User: Which surface of the target does this minibinder cover? The target is ribonuclease HII from a viral metagenome, possibly just one domain of it.

Target sequence: MPYDLRFKDDDLVEVGIDETGRGALFGRMYVGAVVLPNELDCFFDNGAGLSEIKDSKKLTERKRGILYDYVKECAIDYSVVWCSNETIDQYNVLQADLMTMHKALESLVVPVQRVLVDGDCWKPWSGHDDVEVHKVIGGDAKYLAIAGAAILAKVERDNWVQSVCDEHPEWDVRYSLRGNKGYGAAKHMAGLKEFGPTPLHRMSFAPCSGGAAVPGKWLGTD

Starting binder: SLSDEEKREAVEVVIAKLERRIRETDSEEDALEYRIPIRQMQYALKQGMFEVAYIKAEEAEEEYGL

Predicted starting complex, target first:
Amino acid sequence: MPYDLRFKDDDLVEVGIDETGRGALFGRMYVGAVVLPNELDCFFDNGAGLSEIKDSKKLTERKRGILYDYVKECAIDYSVVWCSNETIDQYNVLQADLMTMHKALESLVVPVQRVLVDGDCWKPWSGHDDVEVHKVIGGDAKYLAIAGAAILAKVERDNWVQSVCDEHPEWDVRYSLRGNKGYGAAKHMAGLKEFGPTPLHRMSFAPCSGGAAVPGKWLGTD
Amino acid sequence: SLSDEEKREAVEVVIAKLERRIRETDSEEDALEYRIPIRQMQYALKQGMFEVAYIKAEEAEEEYGL
């Protein structure tokens, strides 16, 4: 399926936004935000890199790394931000996601006029009532800016997990983190049963504590 | 405060410095890092977003020691 470059043919500054790591048992959740030019010139439009972005969820790690560079080079602005496992435990994962998406938008220098967000949830961005918002279910398969945001977030989160494993090689042995990126694959679950959670595990998630999340209401906007 | 023309001139100086860094490096990774702010500044200037271009230039100056 071809990706759309823009939601609408106009001159509004349009941002695609997506998160990664929401379902992981371990560590940070990342959010990417990407602003693409209204027209991709023939270099980027006819390059194999942009056509490969069209299957972002099915990419190999090597191809995703190449596309990471292409997205950064073709974007007119972008941001990648994160929240900790502690924020997720404090507020629940949905509220942490929405807070982190606002943080991603606030990190952009360009004046945001339209947001295309992957998924079906949004919370009004305080002080930005004039910003047009579109929730796009499966948006990382529909809009190039959302797909680009997903790639940026995914690569940066995977690099972060790699750096944690470099610092704590015993955690990679116990939980197989390099391979599962903190998600609840069989070896991760076995490690939790044998060794218990680390300080970076999401204690509000049942496999890590056996307990329910303690929901907090994020109070950042009306 | 700087006029739009003064901002454009400052931005063009930073672009030239980054272009020099690209010519002097053998590292494709470093060249990519320098091209990113150049493209962002050039796009902002083209759209008349002189404050955006100027902020991007200041960020590049700090990050790369220009």

Expert: It covers a helix carrying the target's Asp69, Lys72 and Glu73, a strand running from Ile76 to Tyr78, and nearby loops. The binder's second helix lies against that helix and strand, while its third meets the target's Asp77, Val109 and Val110. All structures and binding effects here are computed, not measured.

User: Each trial alters the parent sequence, the best binder so far. What is your best estimate of how Leu32His with Glu33Leu affects binding?

Expert: It weakens it greatly, by this estimate. Leu32 packs against the target's Asp69 and Glu73, while Glu33 only grazes Lys72. The variant has no reliable pose, and either swap could be responsible.

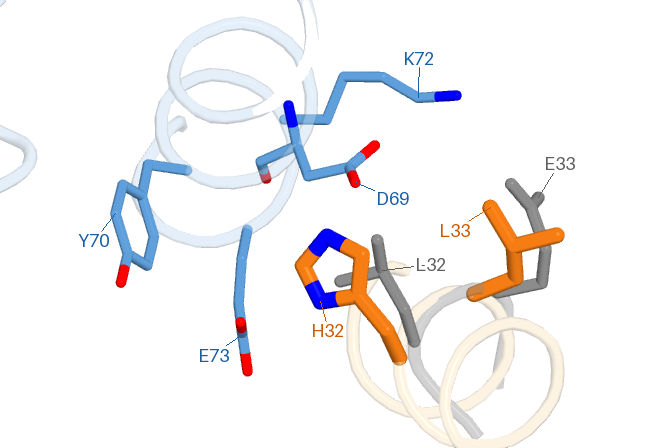
Leu32His and Glu33Leu overlaid on the parent pose near the target's Asp69, Lys72 and Glu73, with old side chains gray, new ones orange and target residues blue. Throughout, dashed lines are the polar contacts of just the one model drawn; the text goes by what most predictions agree on, which may be fewer bonds.

User: Does Ile36Asn compromise binding relative to the parent sequence?

Expert: Yes, severely, in the prediction. Ile36 rests on the target's Lys72, and with asparagine no dependable pose emerges. Lysine has a long hydrocarbon stem, which probably suits a nonpolar neighbour better than a small amide.

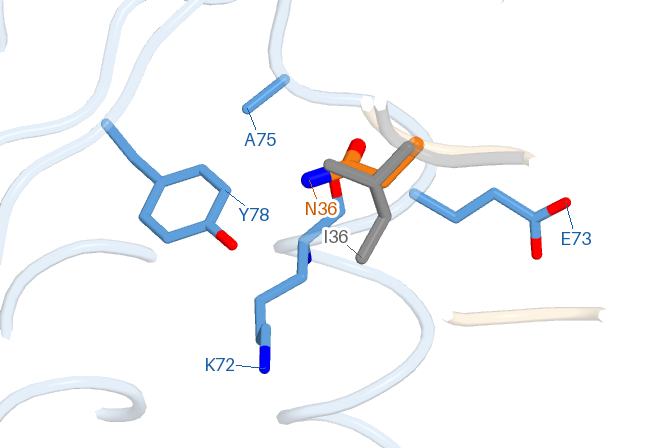
Ile36Asn overlaid on the parent pose near the target's Lys72 and Tyr78.

User: Is binding preserved in the Arg39Glu variant?

Expert: No, predicted binding is sharply reduced. Arg39 packs on the target's Glu73 and hydrogen-bonds to its backbone. Glutamate cannot donate that bond and brings like charges together, which may be why the variant finds no convincing placement.

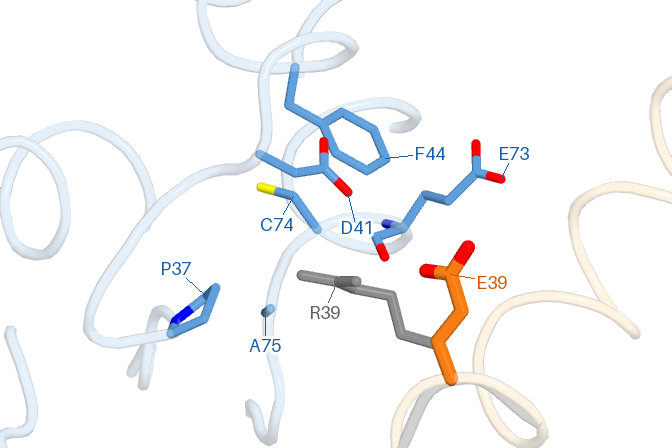
Arg39Glu overlaid on the parent pose near the target's Glu73 and Cys74.

User: Does Glu33Asp render the binder less effective?

Expert: No, it is predicted to be about equally effective. Glu33 just brushes the target's Lys72, and the shorter aspartate makes no steady contact, so that touch seems dispensable. The parent sequence stays.

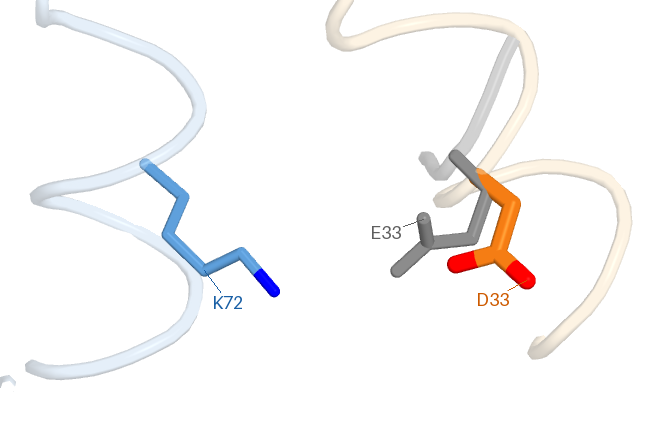
Glu33Asp beside the target's Lys72.

User: Would you estimate that Tyr43Val with Glu59Asn strengthens, weakens or preserves binding?

Expert: Roughly preserves it, by this estimate. Tyr43 packs on the target's Ile76, and valine keeps that contact while adding Pro37. Position 59 skims the target's Val109 before and after. The binder's Gln47 gains a hydrogen bond to the Asn38 backbone, and its Lys56 packs on Asp77, without a net benefit. The aromatic ring appears unnecessary, but the pair is not kept.

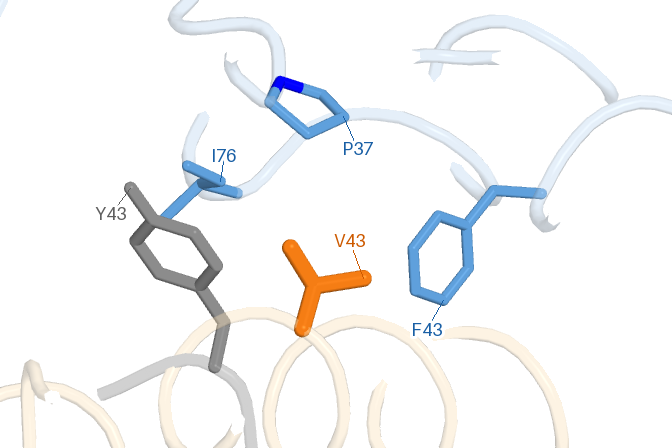
Tyr43Val beside the target's Pro37 and Ile76.

User: Does Leu32Phe with Glu59Asp compromise binding?

Expert: Yes, it is predicted to bind less well, and its pose is uncertain. Phenylalanine may be too bulky where Leu32 meets the target's Asp69 and Glu73. Glu59 hardly reaches Val109, though its swap cannot be excluded as the cause.

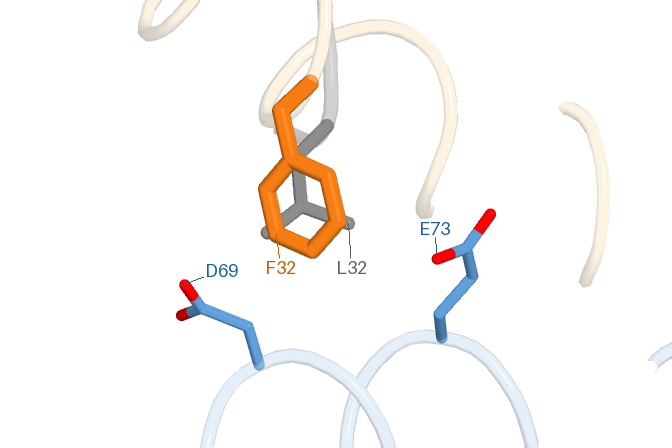
Leu32Phe beside the target's Asp69 and Glu73.

User: Is binding preserved with Tyr43His and Met49Gln?

Expert: No, modelled binding drops steeply. Tyr43 sits on the target's Ile76, and Met49, in a binder loop, lightly touches Val13. The variant has no trustworthy pose, so the contacts cannot show which swap does the damage.

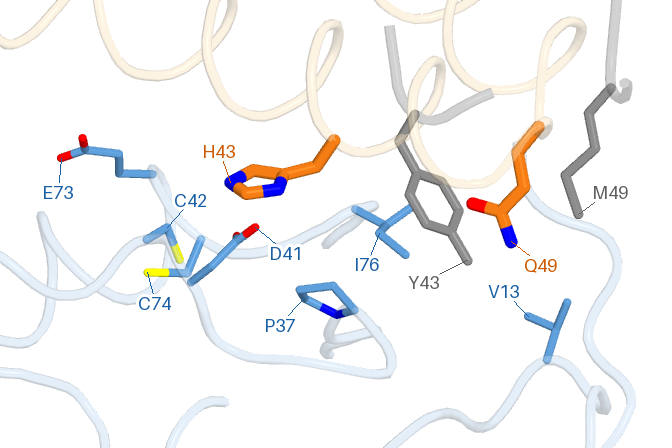
Tyr43His and Met49Gln near the target's Val13, Pro37 and Ile76.

User: Do Gln40Glu and Met49Tyr make the binder less effective?

Expert: Yes, far less effective in the prediction, with no settled pose. Gln40 packs on the target's Ile76, and glutamate would put a charge against that nonpolar side chain. Tyrosine also adds bulk where Met49 grazes Val13, so the cause stays open.

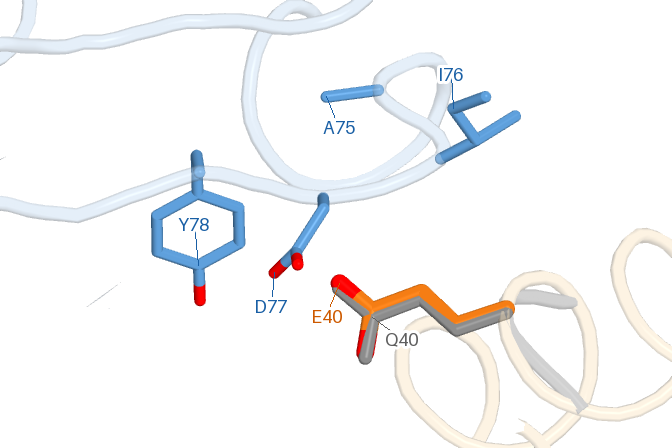
Gln40Glu overlaid on the parent pose near the target's Ile76, Asp77 and Tyr78.

User: What is your estimate for Ile36Asn combined with Arg39Val?

Expert: Much weaker binding, by this estimate, and no reliable pose. Ile36 loses the nonpolar side chain that lies on the target's Lys72, and valine cannot make Arg39's hydrogen bond to the Glu73 backbone. Ile36Asn is already damaging alone, so this says little about valine.

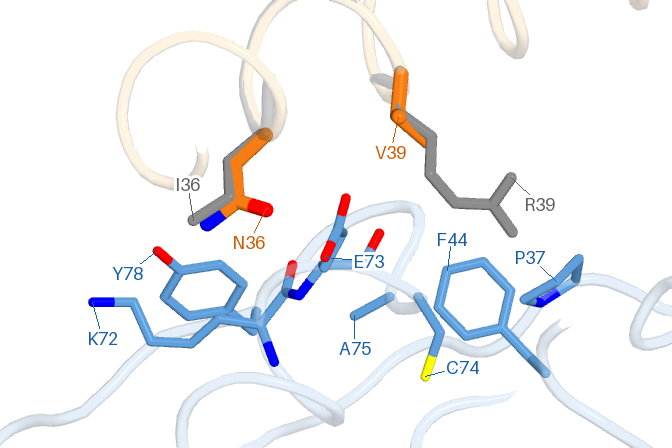
Arg39Val and Ile36Asn overlaid on the parent pose near the target's Lys72 and Glu73.

User: Does Arg35Glu with Glu59Asn compromise binding?

Expert: Yes, heavily, as predicted here, leaving the pose unresolved. Arg35 forms a salt bridge with the target's Glu73, and glutamate would turn attraction into repulsion. That is the likelier cause, since Glu59 scarcely meets Val109 and Glu59Asn is tolerated alongside Tyr43Val.

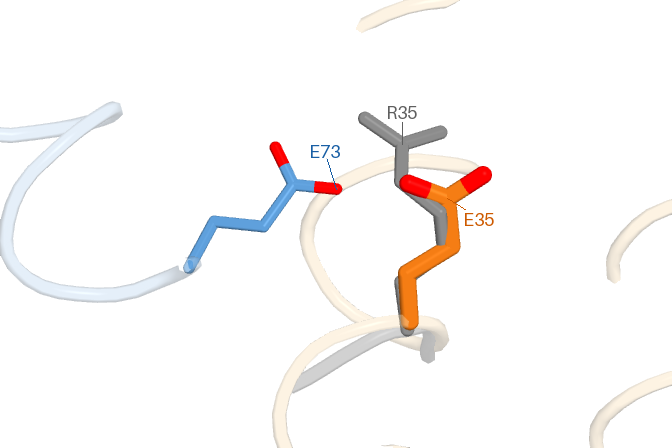
Arg35Glu overlaid on the parent pose beside the target's Glu73.

User: Is binding preserved with Arg35Ala alone?

Expert: No, computed binding is greatly reduced, with no firm placement. Alanine suits helices and adds no repulsion, so losing arginine's reach and its salt bridge to the target's Glu73 appears to be enough.

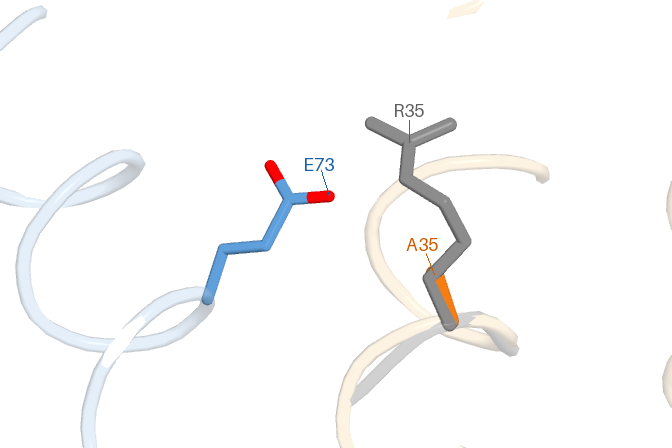
Arg35Ala overlaid on the parent pose beside the target's Glu73.

User: Does Gln40Asn render the binder less effective?

Expert: Yes, it is expected to be much less effective, and it lacks a dependable pose. Asparagine keeps the amide but is one carbon shorter, so it may fall short of the target's Ile76, where Gln40 packs. It is also less favorable in a helix.

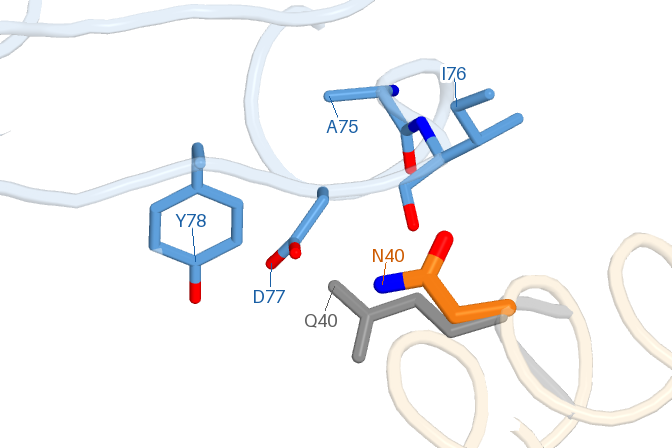
Gln40Asn overlaid on the parent pose near the target's Ile76 and Tyr78.

User: Would Arg39Phe with Glu59Tyr strengthen, weaken or preserve binding?

Expert: Weaken it greatly, by this estimate, with no credible pose. Like glutamate and valine, phenylalanine cannot supply Arg39's hydrogen bond to the target's Glu73 backbone. Tyrosine also enlarges a residue that only skims Val109, so neither swap is isolated.

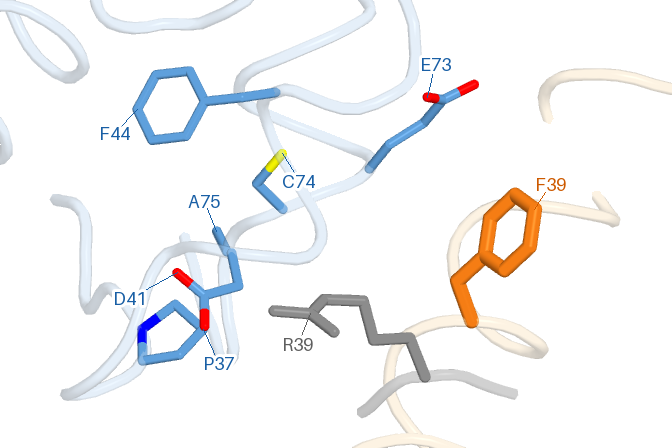
Arg39Phe near the target's Pro37, Phe44 and Glu73.

User: Does Tyr43Asn compromise binding?

Expert: No, it is a large predicted improvement. Where tyrosine packs on the target's Ile76, asparagine packs on Pro37 and hydrogen-bonds to the backbone of Glu73, Cys74 and Ala75. A compact amide seems to fit these backbone groups in a way that the rings and nonpolar valine cannot.

Other binder residues adjust too. Gln40 bonds to the target's Lys72 backbone and packs on Tyr78, and Gln47 bonds to the Asn38 backbone, while Lys56 loses its packing on Val109. This variant becomes the parent sequence.

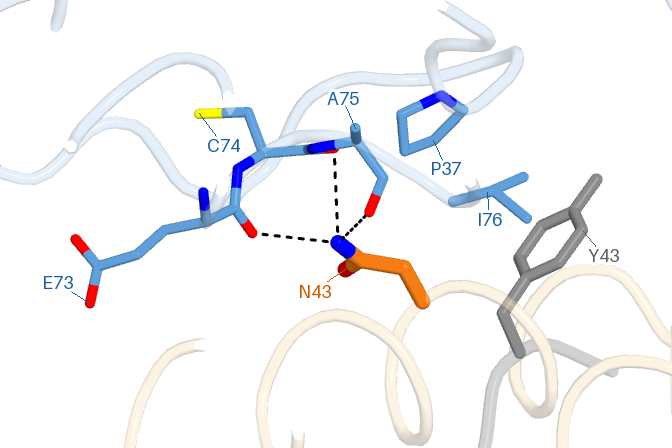
Tyr43Asn among the target's Pro37, Glu73, Cys74, Ala75 and Ile76.

User: Is binding preserved when Glu59Arg and Glu63Lys are added?

Expert: Preserved and improved, according to the prediction. Glu59 grazes the target's Val109, and arginine grazes both Ser107 and Val109. Position 63 has no steady contact either way, while the binder's Leu32 picks up packing on Glu73. These contacts hardly explain the gain. Extra positive charge may suit a patch containing several acidic residues, but neither swap can be credited alone. Both join the parent sequence.

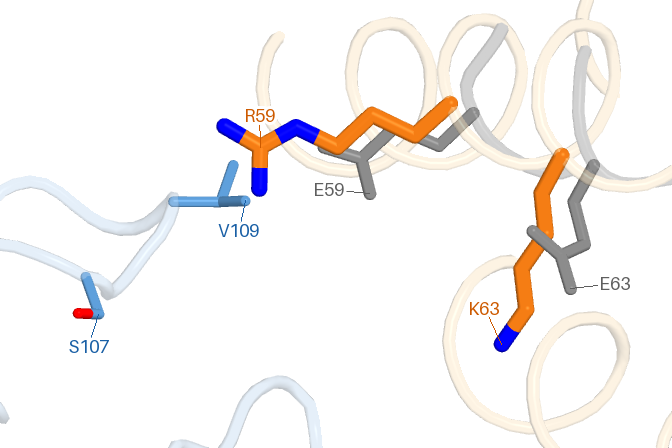
Glu59Arg and Glu63Lys, with the target's Ser107 and Val109.

User: Do Arg35Ile and Ala44Leu render the binder less effective?

Expert: Yes, far less effective, as modelled. Isoleucine only brushes the target's Glu73, so the salt bridge disappears. Leucine packs on Ile76, which Ala44 hardly touches, but the binder also loses Leu32's packing on Glu73, Gln40's bond to the Lys72 backbone and Asn43's packing on Pro37. Removing Arg35 is a plausible cause, given Arg35Ala, though leucine may contribute.

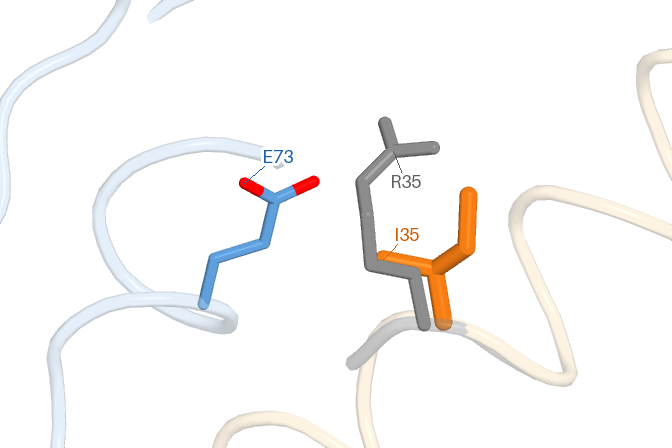
Arg35Ile beside the target's Glu73.

User: What is your best estimate for Leu32Glu with Gln40Asn?

Expert: Binding weakens sharply, by this estimate, and no reliable pose remains. Glutamate puts a negative charge where Leu32 meets the target's acidic Asp69 and Glu73. Asparagine shortens the side chain that now reaches the Lys72 backbone and Tyr78. Either could hurt, and Gln40Asn does so alone in the starting design.

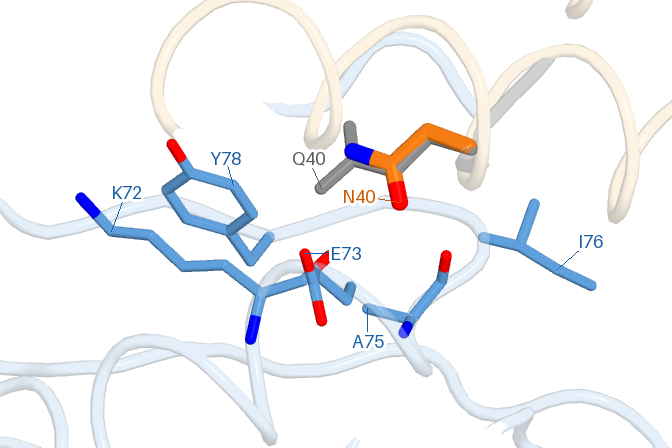
Gln40Asn overlaid on the parent pose near the target's Lys72, Ile76 and Tyr78.

User: Which design comes out best overall?

Expert: The one carrying Tyr43Asn, Glu59Arg and Glu63Lys. It is predicted to bind far better than the starting design, and its modelled interface is well defined.

Final binder: SLSDEEKREAVEVVIAKLERRIRETDSEEDALEYRIPIRQMQNALKQGMFEVAYIKAERAEEKYGL

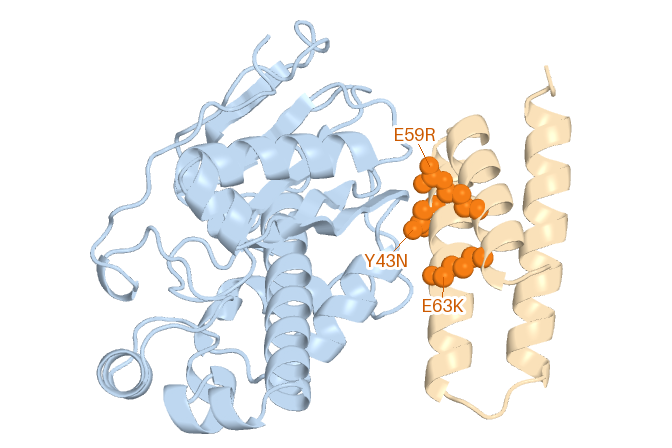
The whole final complex, with the target pale blue, the binder pale orange and side chains that differ from the start as orange spheres.

User: What does this target want from a binder?

Expert: The predictions favor a second helix that matches the target's Lys72 to Tyr78 stretch closely. Single swaps support a long, positive arginine at binder position 35 for the salt bridge to Glu73, and arginine at 39, which packs on the same residue in the final model. They also favor nonpolar isoleucine at 36 against Lys72, glutamine's length at 40, and above all a small amide at 43 to bond with the backbone from Glu73 to Ala75. Leucine at 32 looks worth keeping, although it is only varied in pairs.

Around that core, the binder's Gln47 hydrogen-bonds to the target's Asn38, and Met49 packs on Ile76. Val52 and Ile55 cover Val109, and Lys56 forms a salt bridge with Asp77. Of these, only Met49 is varied, and never alone. Position 33 tolerates aspartate, and positive residues at 59 and 63 are favored together.

The predictions argue against acidic residues facing the target's Glu73, removing either arginine there, and placing asparagine at binder position 36 or 40.